# Reading the interface between a minibinder and general stress protein 26

The target is general stress protein 26 from Bacillota: MSQEKLKQQIEHILEDSSVGTMATVKKQMPHSRYMTFFHENLTLYTPTNKETDKAEDIEANPYTHIILGYEGEGFGDTYVEYEGKVSFNESQELKDQLWNDRMKLYFDGPNDPKLTILEIKPLHIRLMNKKGESPQELNLS

The starting binder is a 76-residue miniprotein: MMSAFDKMRRFLEEGEVEEAFDLLVLYILMDDDSDDAEERRVAARVIRFARRGNRGISDSERRELVRQFLAAQERQ

Modelled complex:
């Protein structure tokens, strides 16, 4: 598959599947949980409560691995493996952009002091489990 | 400020089952780092519905999942 078509398929999966797993490191041990992801190009964003253990773990070790797109359908259920580096983005513009009115059930608004945006920049992205194809790594340059 | 759990209980008491469940989904995806086995079992069930845009879940199922989650939380 061409790099252009590979990127398009990866972006389609990121757009179509907003809930995935995010792995972090806690004192040399892996921890993972489901999180919701938004994307712009290949950068991922996840709204998060900054007062959580995962936020502390990310400050200590910012590397992550994310799996998105697997629906449980087995062979040929194509998904993305995403290795990245996390930073905390405190931009009010970004919080306003990502704000969903249902989030007011939990946060006091897009300016809630507990709300942070985890910004994940990709280091390696692979398309996995496509029928008849080996894993394909996207060129990020 | 009311805790997310107090808000869930209040929503259930007021018959606002969809709101209680939506709050539970938000908590699980944005906050929950519990390692309690029962809480994680309920969370996994909630996630299966949330990944499908909450398709196929009834109000009685929403109520039951919220009640199970709150019960697991109270045990801690």
């Amino acid at each position: 598959m061409s790099q252009e078509k590979l990127k398009q398929q990866i972006e389609h999966i990121l757009e179509d599947s907003s809930v995935g797993t995010m792995a972090t490191v806690k004192k040399q041990m892996p921890h993972s949980r489901y999180m919701t992801f938004f994307h712009e190009n290949l950068t991922l964003y996840t709204p998060t409560n900054k007062e959580t253990d995962k936020a502390e773990d990310i400050e200590a070790n910012p590397y992550t691995h994310i799996i998105l797109g697997y629906e449980g359908e087995g062979f040929g259920d194509t998904y993305v493996e995403y290795e990245g580096k996390v930073s905390f983005n405190e931009s009010q513009e970004l919080k306003d952009q990502l704000w969903n009115d249902r989030m007011k059930l939990y946060f006091d608004g897009p300016n809630d002091p507990k709300l942070t945006i985890l910004e994940i920049k990709p280091l390696h992205i692979r398309l996995m489990n496509k029928k008849g194809e080996s894993p394909q790594e996207l060129n990020l340059s | 400020m009311m805790s997310a759990f107090d808000k869930m209980r209040r929503f259930l008491e007021e018959g606002e089952v969809e709101e209680a469940f939506d709050l539970l989904v938000l908590y699980i995806l944005m906050d929950d780092d519990s390692d309690d086995a029962e809480e994680r079992r309920v969370a996994a069930r909630v996630i299966r519905f949330a990944r499908r845009g909450n398709r196929g879940i009834s109000d009685s199922e929403r109520r039951e999942l919220v009640r199970q989650f709150l019960a697991a939380q109270e045990r801690q």

The binder's second helix lay across the target's Met103, Leu105 and Tyr106, the following loop approached target Arg33 and Lys54, and the third helix met target Val19 and Tyr34. All structures and outcomes here are computed predictions, not laboratory measurements.

Substitutions are always on the binder, and each variant was compared with the best design so far, called the reference.

## 1. Tyr27→Val + Arg51→Thr

Tyr27 rested against the target's Tyr106, while Arg51 touched target Val19 and hydrogen-bonded to the Tyr70 backbone. The predicted binding verdict was strongly unfavorable. No reliable complex emerged; either shorter side chain may have fallen short of its partners.

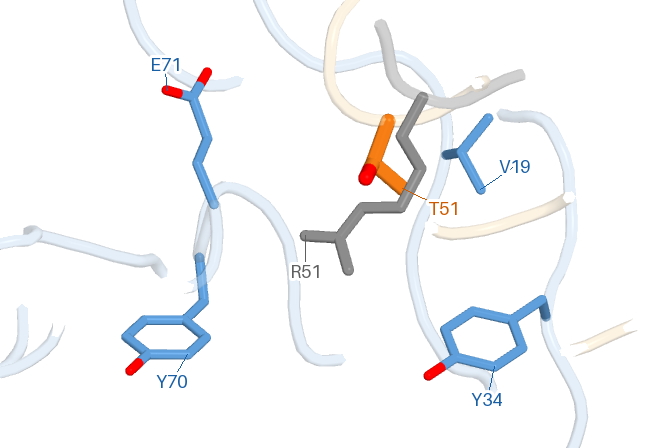
Arg51→Thr near target Val19, Tyr34 and Tyr70, with the old side chain gray, the new one orange and target residues blue. Each close-up shows one of several predicted models, with close polar atoms joined by dashes; only those that persist from model to model count as bonds in the text.

## 2. Lys7→Glu + Leu23→Phe

Lys7 only grazed the target's Leu105 and Tyr106, whereas Leu23 nestled against both. The pair greatly weakened modelled binding. Placement became uncertain, perhaps from crowding by the ring, though the charge reversal could also matter.

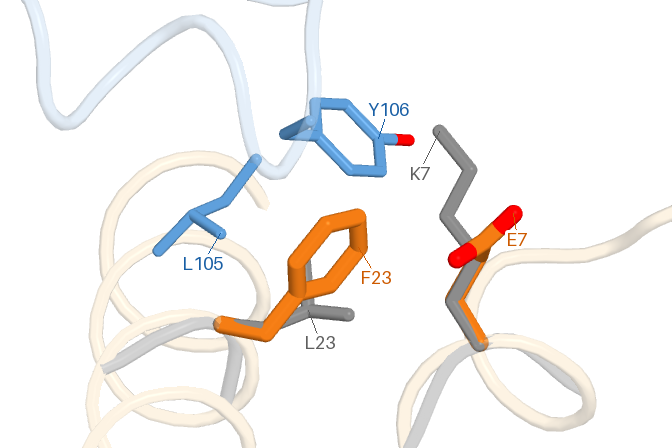
Leu23→Phe and Lys7→Glu near target Leu105 and Tyr106, overlaid on the earlier pose.

## 3. Leu23→His + Asp32→Ala

Leu23 was replaced again, alongside Asp32, which brushed target Lys54. The model expected sharply diminished binding. It found no dependable arrangement, and polar histidine plausibly suits the greasy Leu105 and Tyr106 patch poorly.

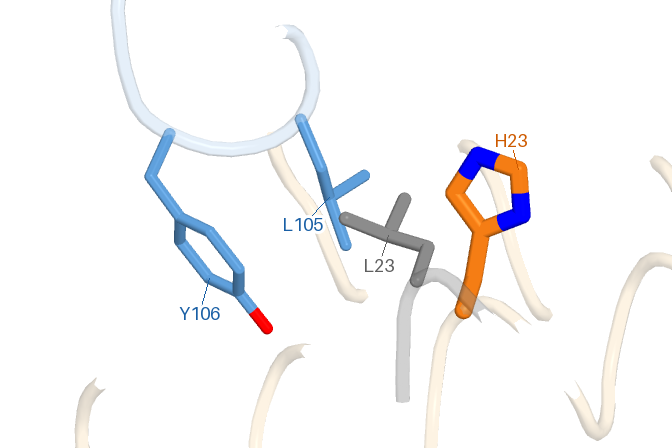
Leu23→His beside target Leu105 and Tyr106.

## 4. Asp22→Glu + Asp32→Val

Asp22 formed a salt bridge with target Arg102, and Asp32 sat at the fringe. The predicted interaction was weakened. The binding geometry was unresolved: glutamate might misplace the charge, or branched valine might strain the loop.

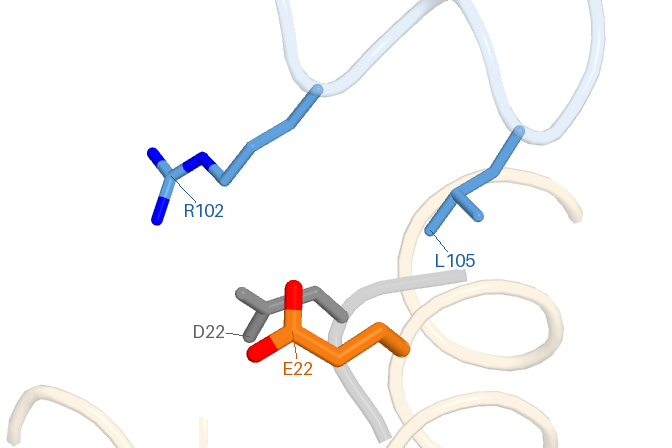
Asp22→Glu near target Arg102 and Leu105.

## 5. Leu23→Ala + Asp31→Gln

Leu23 covered the hydrophobic patch, and Asp31 hydrogen-bonded to target Asn49 and Tyr106. The computed verdict was heavily unfavorable. The binder could not be placed reliably, and lost nonpolar surface or lost charge could each be responsible.

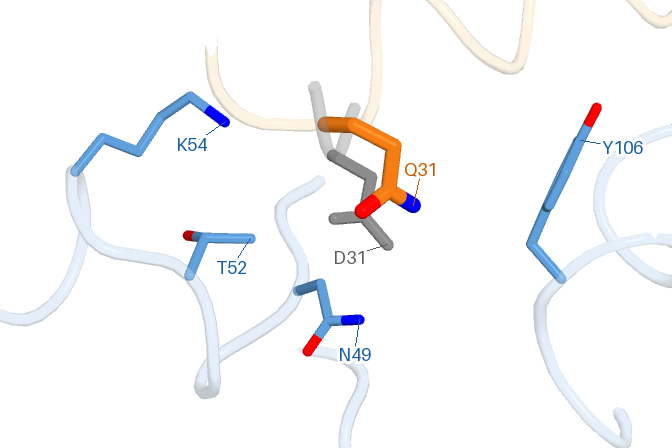
Asp31→Gln among target Asn49, Thr52, Lys54 and Tyr106.

## 6. Met30→Phe

Met30 sat among the target's Pro47, Met103 and Phe107, its backbone hydrogen-bonded to that of Asn49. This substitution greatly strengthened predicted binding, and the variant became the reference.

Phe30 kept those contacts and also reached target Thr36 and Tyr106. A broad, rigid ring probably fills this partly aromatic pocket better than flexible methionine. Nearby, binder Leu29 gained target Thr36, while binder Asp33 and Asp35 formed hydrogen bonds with target His31.

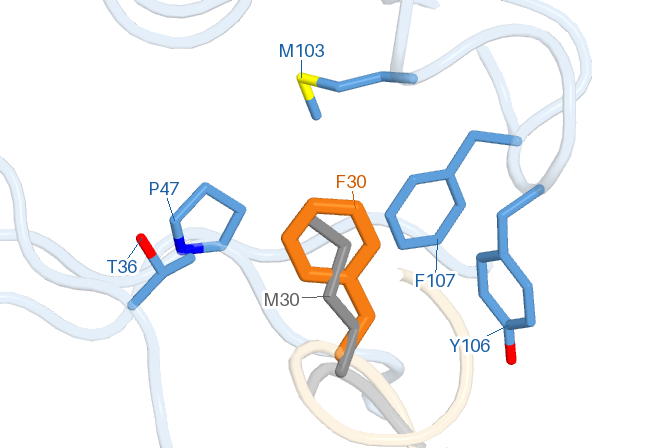
Met30→Phe among target Thr36, Pro47, Met103, Tyr106 and Phe107.

## 7. Leu29→Val + Arg51→Trp

Leu29 spanned target Val19, Tyr34, Met35 and Thr36, and Arg51 now touched Val19 and hydrogen-bonded to its backbone. The model expected much poorer binding.

Val29 retained only Met35, while Trp51 lay against Val19 and Tyr34 without the hydrogen bond. Leucine's reach probably matters on these strands, but the two effects were not separated.

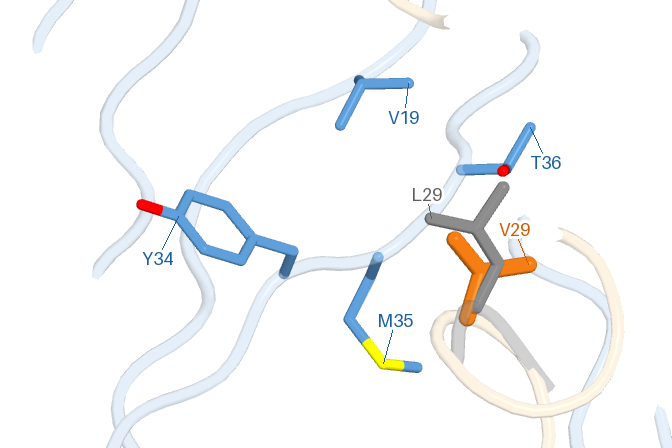
Leu29→Val facing target Val19, Tyr34, Met35 and Thr36.

## 8. Asp31→Arg

Asp31 still hydrogen-bonded to target Asn49 and Tyr106. With arginine, the modelled interaction was severely weakened. No trustworthy complex formed, likely because a bulky cation replaced a hydrogen-bond acceptor close to the target's positive Lys54.

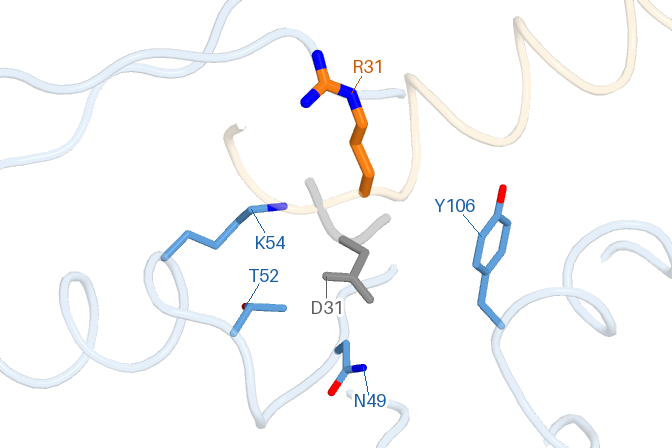
Asp31→Arg near target Asn49, Thr52, Lys54 and Tyr106.

## 9. Lys7→Thr + Leu23→Met

Lys7 skimmed target Leu105 and Asp108, and Leu23 remained against Leu105 and Tyr106. The predicted verdict was very unfavorable. Docking was again uncertain. Methionine is hydrophobic too, so leucine's particular shape may matter, although Leu23 was never changed alone.

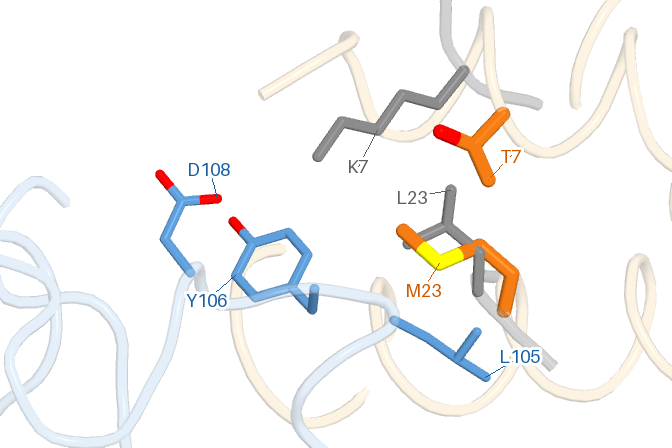
Leu23→Met and Lys7→Thr near target Leu105, Tyr106 and Asp108.

## 10. Phe11→Tyr

Phe11, on the first helix, leaned on target Leu105. Tyrosine left predicted binding about as it was and was not kept. The ring still met Leu105, suggesting that the added hydroxyl was tolerated but contributed little.

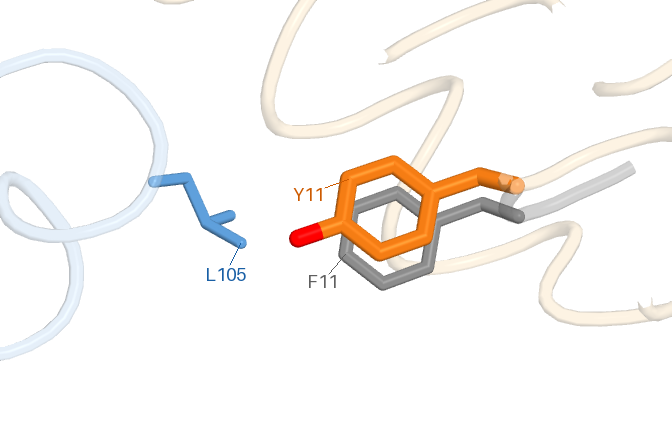
Phe11→Tyr beside target Leu105.

## 11. Ile28→Gly + Asp35→Asn

Ile28 made marginal contact with target Tyr34, and Asp35 hydrogen-bonded to target His31. The model expected greatly reduced binding. It gave no settled placement; glycine may have loosened the second helix, or the neutral amide may suit the loop less well.

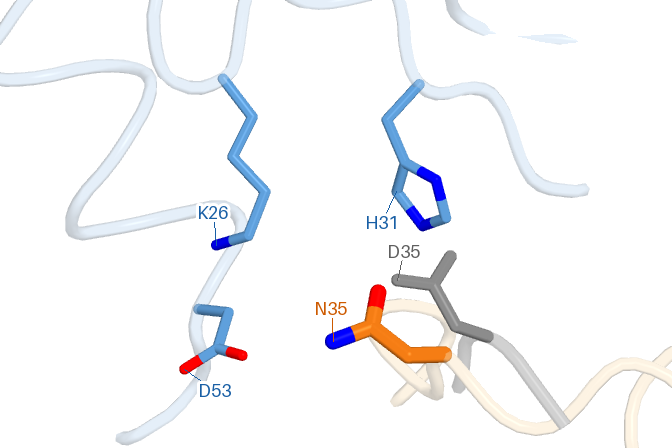
Asp35→Asn near target Lys26, His31 and Asp53, overlaid on the earlier pose.

## 12. Asp31→Glu + Asp33→Glu

Asp31 bonded to target Asn49 and Tyr106. Asp33 formed a salt bridge with target Arg33 and hydrogen bonds with His31 and the Lys54 backbone, but lay near the like-charged Asp57. The computed interaction was strengthened, making this the new reference.

Glu31 kept Tyr106 but released Asn49. Glu33 left His31 and Asp57 and paired with both Arg33 and Lys54. Binder Phe30 lost Thr36 but gained backbone hydrogen bonds to target Thr48 and Lys54. Longer acids may have let this segment settle differently, though neither substitution was tested alone.

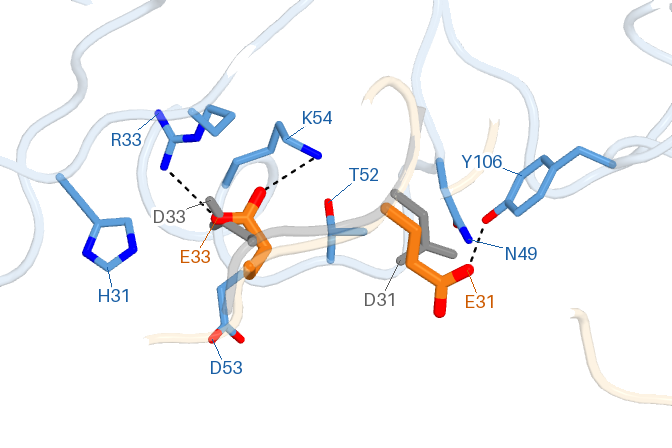
Asp31→Glu and Asp33→Glu near target Arg33, Asn49, Lys54 and Tyr106.

## 13. Glu19→His + Tyr27→His

Glu19 lightly touched target Arg102 and Leu105, and Tyr27 by now only grazed Tyr106. The predicted verdict was neutral, so the reference stood. Both histidines stayed peripheral, and hydrogen bonds gained by binder residues 31 and 32 may have offset those lost by Phe30.

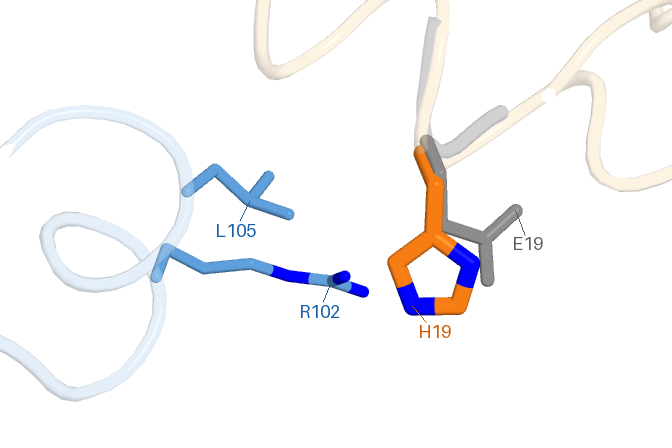
Glu19→His near target Arg102 and Leu105.

## 14. Ala44→Leu + Arg51→Phe

Ala44 sat against target Tyr34, and Arg51 hydrogen-bonded to the Tyr70 backbone. The pair substantially weakened modelled binding.

Leu44 still met Tyr34, and Phe51 touched Val19 but could not supply arginine's hydrogen bond. Binder Phe30 lost backbone bonds to target Thr48 and Asn49, and binder Glu33 lost its Arg33 salt bridge. Extra bulk on the third helix may have shifted the whole binder.

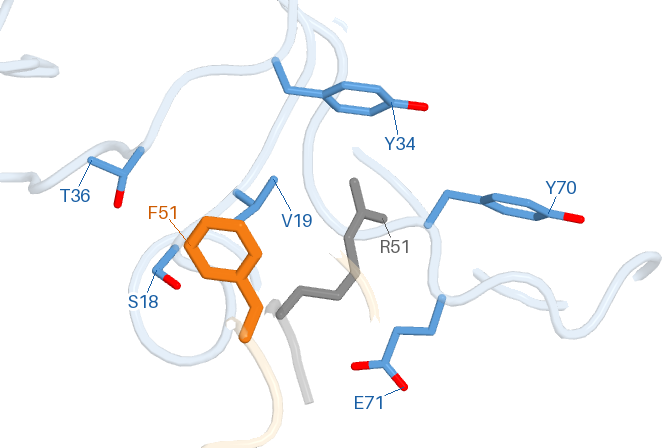
Arg51→Phe near target Val19, Tyr34, Tyr70 and Glu71.

## 15. Glu13→Ala + Glu33→Asp

Glu13 had no lasting target contact, while Glu33 bridged target Arg33 and Lys54. The model expected improved binding, and this became the reference.

Ala13 stayed off the interface. The restored Asp33 regained its hydrogen bonds to His31 and the Lys54 backbone and kept the Arg33 salt bridge, despite approaching Asp57 again. That network may explain the gain, or alanine may have steadied the first helix. The result also hints that Glu31 drove the improvement in variant 12.

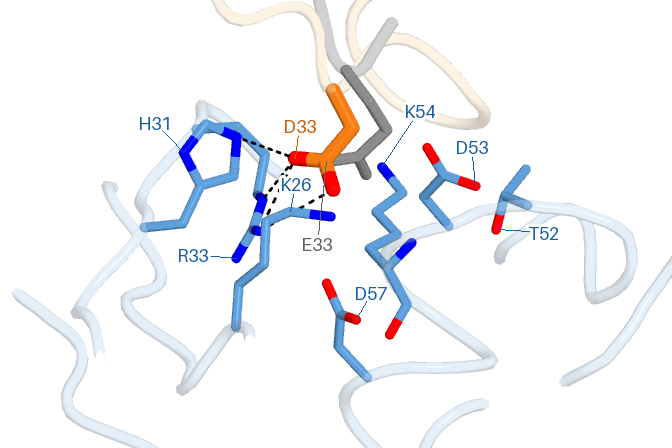
Glu33→Asp among target His31, Arg33, Lys54 and Asp57.

## 16. Glu18→Asn + Glu31→Ala

Glu18 brushed target Arg102, while Glu31 lay against target Thr52 and Tyr106, hydrogen-bonding to the latter. The predicted interaction was weakened, and the pair was dropped.

Asn18 remained marginal. Ala31 made only a backbone hydrogen bond to Lys54, and binder Asp33 lost His31. Removing the acid at position 31 seems the likelier cause.

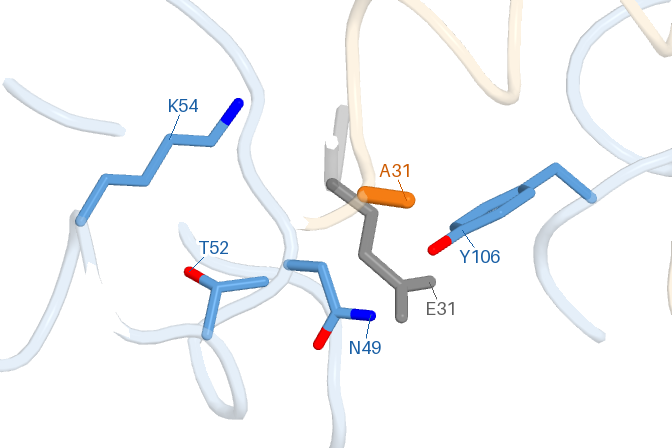
Glu31→Ala near target Asn49, Thr52, Lys54 and Tyr106.

## What this target wants from a binder

The best design was variant 15, carrying Glu13→Ala + Met30→Phe + Asp31→Glu. It had a confidently modelled interface and far better predicted binding than the start.

Final sequence: MMSAFDKMRRFLAEGEVEEAFDLLVLYILFEDDSDDAEERRVAARVIRFARRGNRGISDSERRELVRQFLAAQERQ

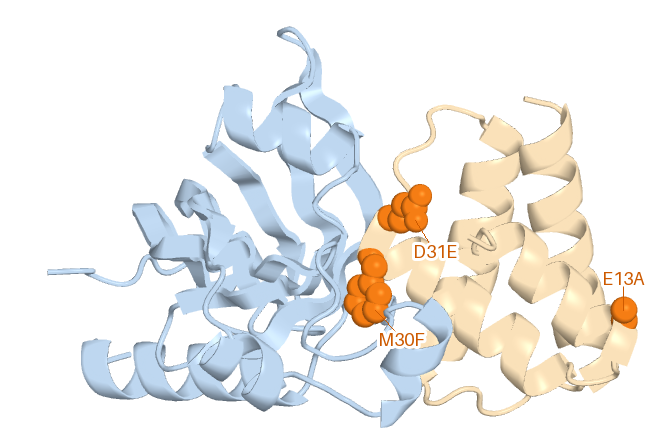
The final complex, with the target pale blue, the binder pale orange and side chains that differ from the start as orange spheres.

The predictions favor a hydrophobic second helix, above all with phenylalanine at position 30, against the target's Pro47, Met103, Tyr106 and Phe107. Binder Leu23 and Leu26 cover target Leu105 and Tyr106, and binder Leu29 spans the strands around Tyr34.

Around that core, they favor acids: binder Asp22 for target Arg102, Glu31 for Tyr106, and Asp33 for His31 and Arg33. The binder's Phe11, Glu19 and Tyr27 tolerated some change.

The clearest thing to avoid is arginine at position 31. Replacing binder Leu23 or Arg51, shortening Leu29, enlarging Ala44 and putting glycine in the second helix also accompanied large predicted losses, although each came paired with another substitution.